# Designing a nanobody against a gammaproteobacterial prophage protein

Target, a prophage protein from Gammaproteobacteria: MISTLKFNELEKRVVALELALTSMQRKGSVPEGMALLTTLATEMGLSTCKAEELARNCGVMIVRHGNGHAVHEAKFREAALIIIKGAKRKYGSKYWYHPLIGKFTMSVRPQL

Starting nanobody: EVQLVESGGGLVQAGGSLRLSCVASGITVSTAFLAWYRQPPGNERDWVATIWDDNIAYADSVKGRFTVSRDNAKNTLYLQMNSLEPEDTATYYCWDLTNNIWGQGTLVTVSS

Structure prediction before any mutation:
């Protein structure tokens, strides 16, 4: 009984360490000039879904990277700032609108 | 001062083709952040296509039928529209996303 509980506990720790190592390897393999879409989405205050739509509809280079995507960092940042600057919000609404990506929420408004 | 002037609209039968032009001044079409939009009668503007540097993106509704191109010597953006359907009836606009400048639009009517 005690040895079985210790074995299960160690197995959980090994799995957790393997997941952490895999995450570190994926993060460290982003090509020069590219950034993870999730990182840029968070920075711009956009959902990952809307950040992907932005990249695709603006013609920003986007490639698969692990379980997600990487994008051309400089182009994405430039496109995102232009879109956010041109986005509009009805008074009292939490939703923003831009013709290129439709209705979205924005948790942080980046400096232009 | 940025100016965009659309032309080439008209009446065409379903299944037909039409090429729209957008002559630009105050920007360089080869590197500009440009889009085609359309506004069907009584409806909101819909995104059609975006061109930025060498990348082009299309709305799903026009993929395979519409083609964006440009003539850098004439500083002109084109929209080649093939296999036209009555649902393509709209006023078509050229848009400079960076400067938030719209053209006056050109009407395309597709008859059944």
């Amino acid at each position: 009984m005690i040895s079985t509980l210790k074995f299960n506990e160690l197995e959980k720790r090994v799995v957790a360490l393997e997941l952490a190592l895999t995450s570190m390897q994926r993060k460290g393999s982003v090509p020069e000039g590219m950034a993870l879409l999730t990182t840029l989405a968070t920075e711009m205050g956009l959902s990952t879904c809307k950040a992907e739509e932005l990249a695709r509809n603006c013609g920003v280079m986007i490639v698969r990277h692990g379980n997600g995507h990487a994008v051309h960092e400089a182009k994405f940042r430039e496109a995102a700032l232009i879109i956010i600057k041109g986005a509009k919000r009805k008074y009292g609404s939490k939703y923003w609108y831009h013709p290129l990506i439709g209705k979205f929420t924005m948790s942080v408004r980046p400096q232009l | 001062e940025v100016q965009l002037v659309e032309s080439g609209g008209g009446l065409v039968q379903a299944g037909g083709s039409l090429r729209l032009s957008c002559v630009a001044s105050g920007i360089t079409v080869s590197t500009a952040f440009l889009a085609w939009y359309r506004q069907p009668p009584g409806n909101e503007r819909d995104w059609v296509a975006t061109i930025w540097d060498d990348n082009i993106a299309y709305a799903d509704s026009v993929k395979g039928r519409f083609t964006v191109s440009r003539d850098n010597a004439k500083n002109t953006l084109y929209l080649q529209m093939n296999s036209l359907e009555p649902e393509d009836t709209a006023t078509y606009y050229c848009w400079d996303l960076t400067n938030n400048i719209w053209g006056q639009g050109t009407l395309v009517t597709v008859s059944s």

The site on the target combines helical residues (including Asn57, Cys58, Lys75, Glu78, Ala79 and Ile82), the strand residue His98, and loop residues such as Gly59, Pro99 and Leu100. The binder meets it with its framework and its three variable loops, CDR1 to CDR3. Residues are numbered sequentially along each chain, not by an antibody scheme.

All structures and outcomes here come from computation, not from experiment. Each candidate is made from the running best, initially the starting nanobody, and compared with it.

1. What do Thr50Gln and Asp53Gln do together in the binder's CDR2? Prediction: The candidate ranks far worse, with no reliable binding pose. Thr50 originally hydrogen-bonds to the backbone of target Asn57 and rests against Cys58, while Asp53 forms a salt bridge with target Lys75. Glutamine lengthens the first side chain and neutralizes the second, and either change could be responsible.

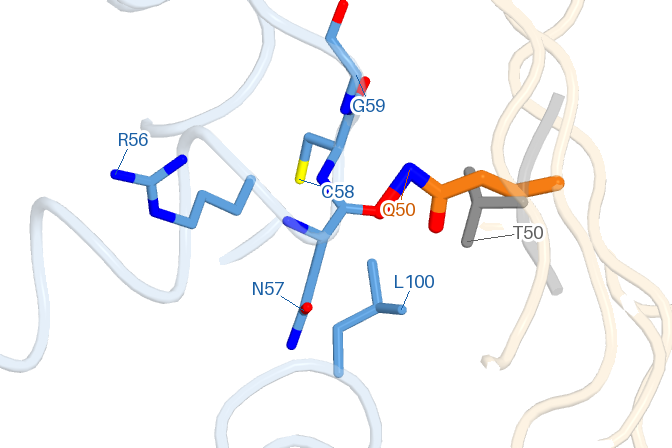
Thr50Gln near target Asn57 and Cys58, with the old side chain gray, the new one orange and target residues blue. Throughout, dashed lines are the polar contacts of just the one model drawn; the text counts only contacts that most of the models share.

2. How does Thr98Ile in CDR3 fare? Prediction: It is far less likely to bind, by the model. Thr98 only grazes target Ile82. Isoleucine might seem a natural partner for that hydrophobic residue, but the complex becomes uncertain, and the contacts do not explain why.

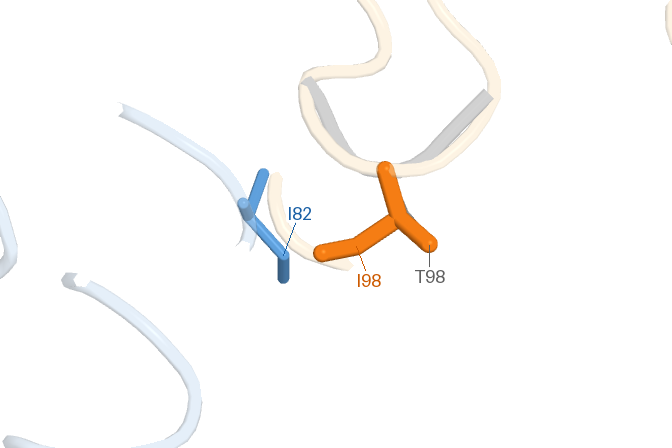
Thr98Ile beside target Ile82.

3. What follows from Asp53Leu in CDR2 with Leu97Phe in CDR3? Prediction: The modelled interface deteriorates sharply, and no clear pose remains. Leucine cannot replace the salt bridge to target Lys75, and a rigid ring may fit poorly where Leu97 meets target Leu100.

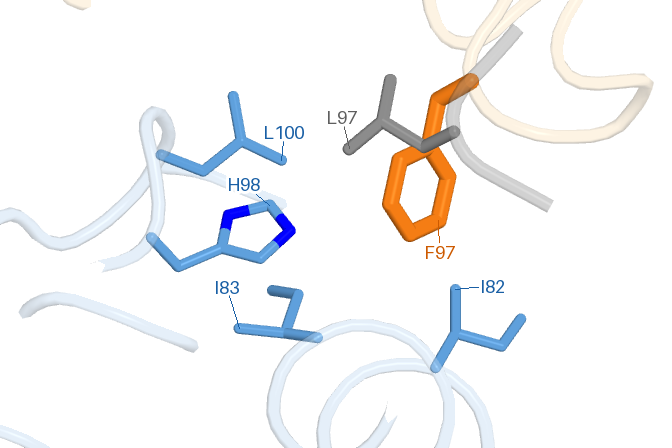
Leu97Phe among target Ile82, Ile83, His98 and Leu100.

4. What does Phe33Leu change in CDR1? Prediction: It is expected to reduce affinity greatly. Phe33 lies against target Cys58, Ala79 and Ile82, and with leucine the binder cannot be placed reliably. Both side chains are hydrophobic, so the ring's size and shape probably matter.

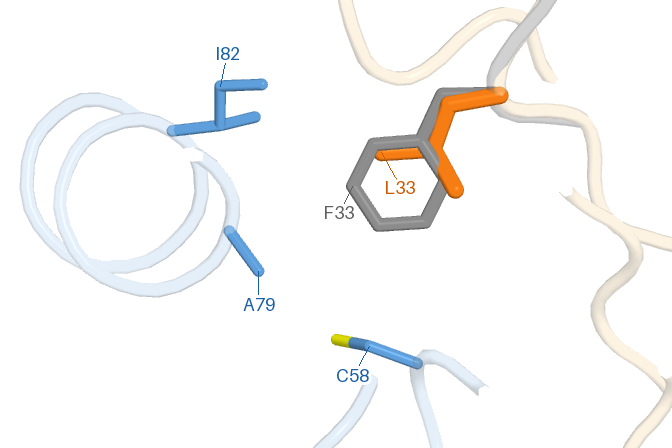
Phe33Leu with target Cys58, Ala79 and Ile82.

5. How do Ser30Arg in CDR1 and Asn55Ser in CDR2 affect the design? Prediction: The candidate ranks better and becomes the running best. Position 30 makes no consistent target contact before or after. Ser55 keeps asparagine's packing against target Gly59 and adds a hydrogen bond to its backbone, which glycine leaves accessible. That bond plausibly explains the gain, although neither mutation is tested alone.

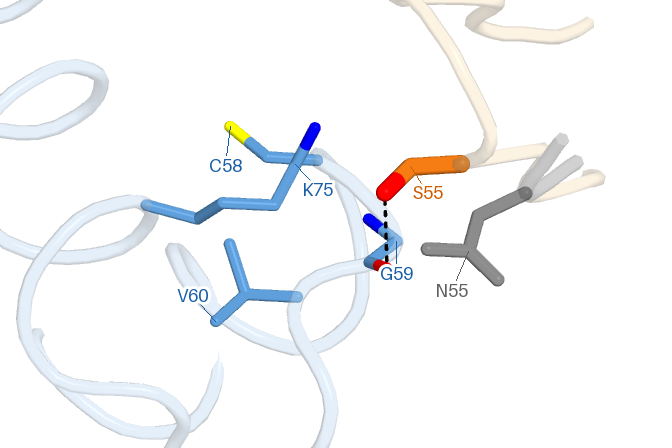
Asn55Ser near target Gly59, Val60 and Lys75.

6. What happens with Phe33Trp and Leu97Thr? Prediction: The pair ranks far worse, leaving the pose unresolved. Tryptophan may overfill the space Phe33 occupies against target Cys58, Ala79 and Ile82. Threonine also brings a polar group to where Leu97 now brushes target Ile82, Ile83, His98 and Leu100, a mostly hydrophobic patch.

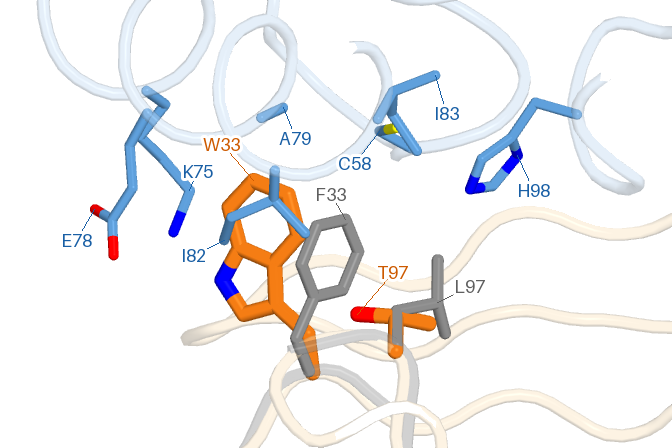
Phe33Trp and Leu97Thr with target Cys58, Ala79, Ile82 and His98.

7. Where do Trp52Arg and Ile56Thr, both in CDR2, leave the design? Prediction: The modelled interface deteriorates. Trp52 spreads across target Lys75, Glu78 and Ala79, whereas arginine trades that packing for a hydrogen bond to the Lys75 backbone. Position 56 skims target Gly59 either way, so losing the broad aromatic surface is the likelier cause.

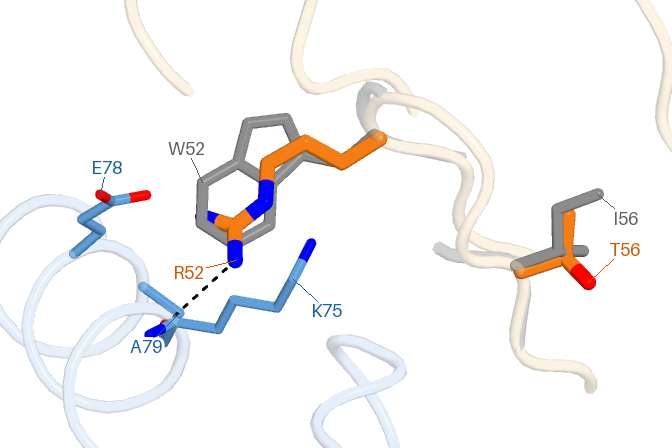
Trp52Arg and Ile56Thr with target Lys75, Glu78 and Ala79.

8. What comes of combining Ser55Gly and Leu97Ser? Prediction: Binding becomes far less likely in the model, which settles on no pose. Glycine removes the serine side chain that meets target Gly59, while Ser97 offers little to the hydrophobic patch around target Leu100. This candidate cannot separate the two effects.

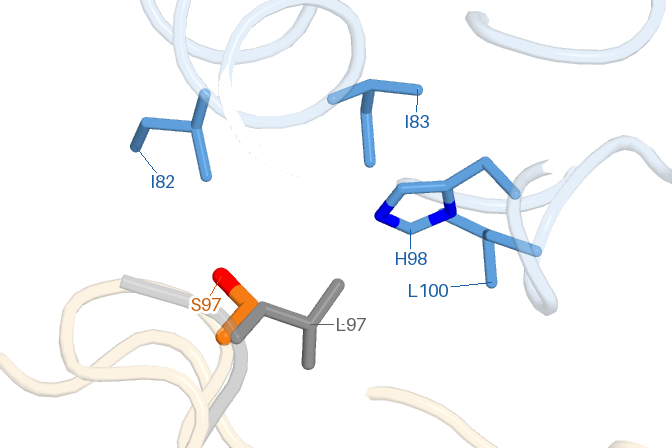
Leu97Ser near target Ile82, Ile83, His98 and Leu100.

9. How does CDR2 respond to Thr50Asn and Asp54Phe? Prediction: A large drop in affinity is expected, and the pose is uncertain. Asparagine is polar, but may not reproduce threonine's fit against target Asn57 and Cys58. Asp54 only just reaches target Lys75, yet phenylalanine there removes a potentially helpful negative charge.

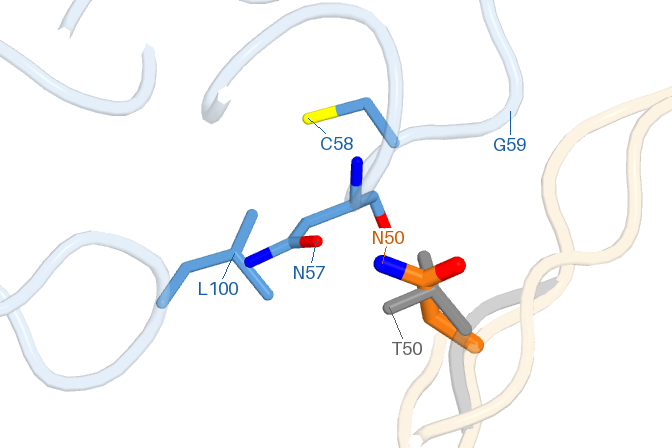
Thr50Asn beside target Asn57, Cys58 and Gly59.

10. What does Ser55Gly do alone? Prediction: It ranks far worse, with no dependable pose, so this mutation could suffice to explain candidate 8. Ser55 both touches and hydrogen-bonds to target Gly59. Glycine probably gives up that anchor and may also loosen the loop.

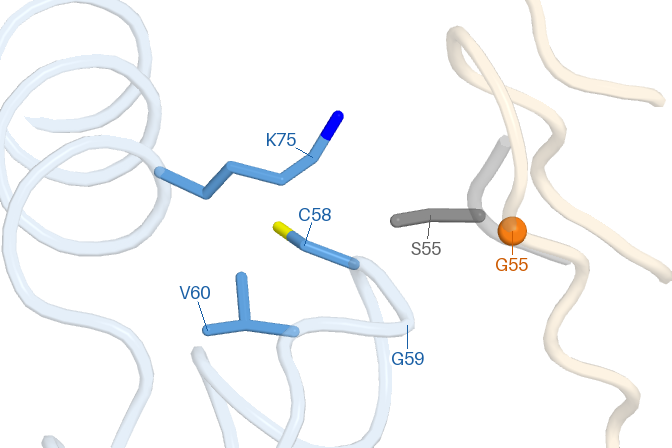
Ser55Gly near target Gly59, Val60 and Lys75.

11. What is the effect of Thr50Phe with Ser55Leu? Prediction: The modelled interface deteriorates severely and loses its defined arrangement. Thr50 and Ser55 hydrogen-bond to the target backbone at Asn57 and Gly59, respectively. Their replacements lack hydroxyl groups and may be too bulky for so close an approach.

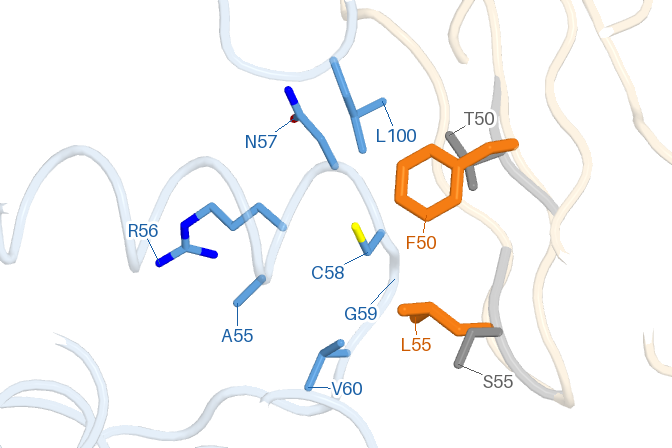
Thr50Phe and Ser55Leu along target Asn57, Cys58 and Gly59.

12. How do Thr50Leu and Asp53Asn compare with the running best? Prediction: They rank far worse and yield no trustworthy pose. Leucine's side chain cannot hydrogen-bond to target Asn57, and asparagine keeps aspartate's size without the charge that pairs with target Lys75. Either loss may be decisive.

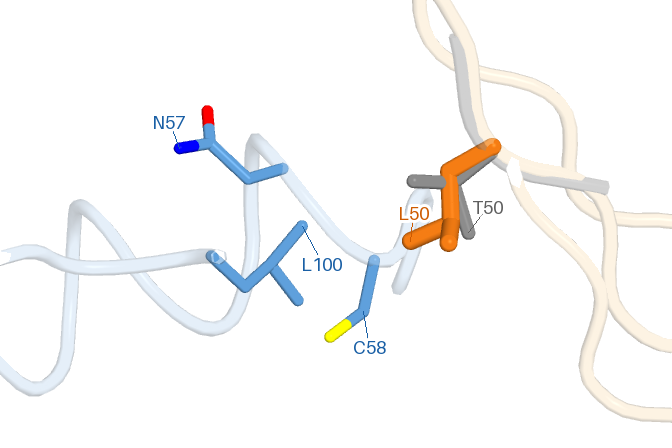
Thr50Leu with target Asn57, Cys58 and Leu100.

13. What about Asp53Trp together with Leu97Trp? Prediction: The candidate is far less likely to bind, by the model, and its placement is unclear. Trp53 cannot form the salt bridge to target Lys75, and Trp97 may crowd the patch around target Ile82 and Leu100 that leucine lightly touches.

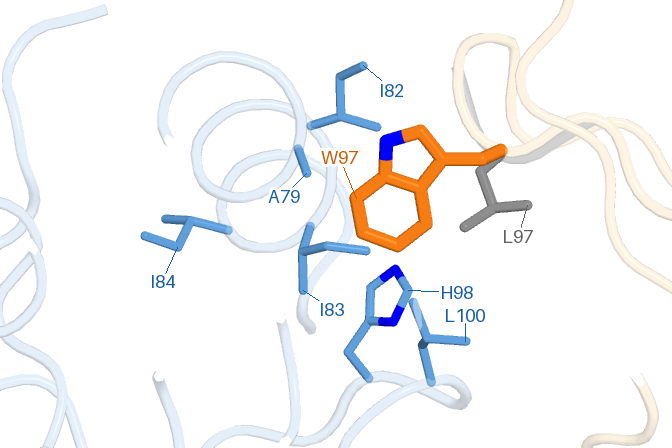
Leu97Trp among target Ile82, Ile83, His98 and Leu100.

14. What happens when CDR3 takes both Leu97Val and Thr98Ile? Prediction: The modelled interface improves, and both mutations enter the running best. Glancing contacts become real packing, Val97 against target Leu100 and Ile98 against target Ile82. Binder Phe33 also gains contact with Leu100 while losing Ala79. Thr98Ile ranked far worse in candidate 2, so context matters. The shorter Val97 may let its neighbor settle, although Arg30 and Ser55 are now present too.

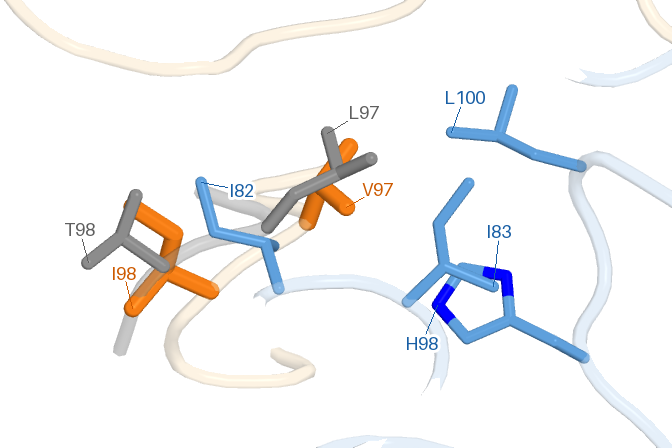
Leu97Val and Thr98Ile with target Ile82, Ile83, His98 and Leu100.

15. What does Ile98Val do? Prediction: It is expected to enhance affinity and is carried forward. Valine, one carbon smaller, still rests on target Ile82. Elsewhere, binder Trp52 gains a hydrogen bond to the backbone of target Cys58, and Ser55 gains one to target Lys75. The smaller side chain may let the whole binder seat more snugly.

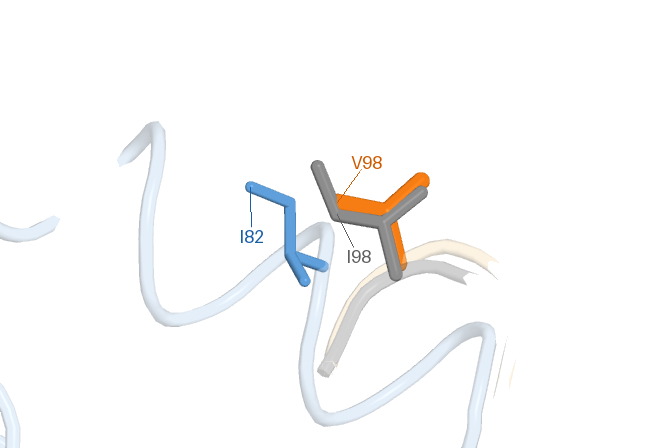
Ile98Val beside target Ile82.

16. How does the design fare with Asp53Glu and Val97Leu? Prediction: It ranks worse, so the running best stands. Glu53 keeps the salt bridge to target Lys75 but brings its negative charge close to target Glu78. Leu97 merely brushes target His98 and Leu100. Binder Trp52 also loses its bond to Cys58, and binder Trp95 its packing against Leu100. Repulsion and a looser fit could both contribute.

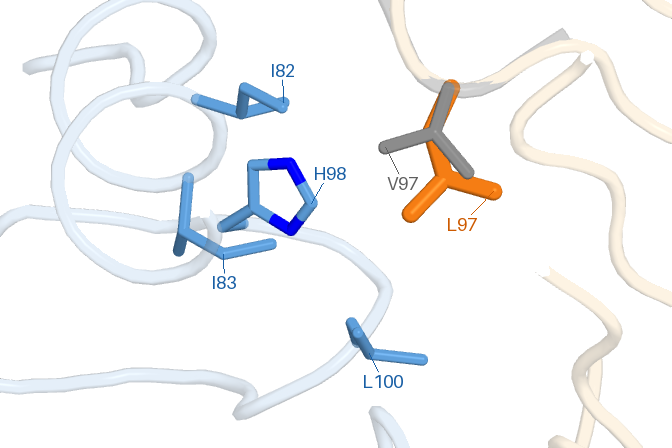
Val97Leu near target Ile82, Ile83, His98 and Leu100.

The best design overall is candidate 15, carrying Ser30Arg, Asn55Ser, Leu97Val and Thr98Val. It ranks far better than the start, and its interface is predicted with confidence.

Final nanobody: EVQLVESGGGLVQAGGSLRLSCVASGITVRTAFLAWYRQPPGNERDWVATIWDDSIAYADSVKGRFTVSRDNAKNTLYLQMNSLEPEDTATYYCWDVVNNIWGQGTLVTVSS

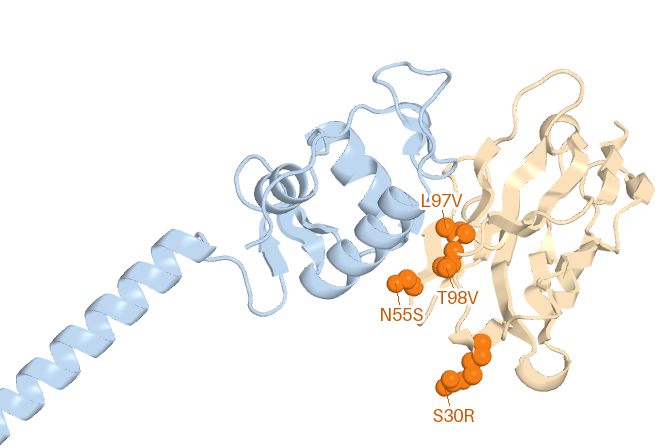
The final complex, with the target pale blue, the binder pale orange and side chains that differ from the start as orange spheres.

Against this target, the predictions favor aromatic packing on the helices: binder Phe33 against Cys58 and Ile82, and binder Trp52 across Lys75, Glu78 and Ala79. Binder Tyr37 and Trp95 engage the target's Pro99 and Leu100, while Trp47 and Ala57 meet target Asn57, though no candidate varies these four.

The predictions also favor small hydroxyl side chains at binder positions 50 and 55, bonding to the target backbone at Asn57 and Gly59, and aspartates at 53 and 54, both paired with target Lys75 in the final model. The evidence for positions 50, 53 and 54 comes only from combined mutations. In CDR3, compact valines at 97 and 98 suit target Leu100 and Ile82.

By the model, the clearest things to avoid are leucine at 33 and glycine at 55. Combined mutations also caution against giving up the ring at 52, enlarging 50, neutralizing or lengthening 53, and placing aromatic or polar side chains at 97.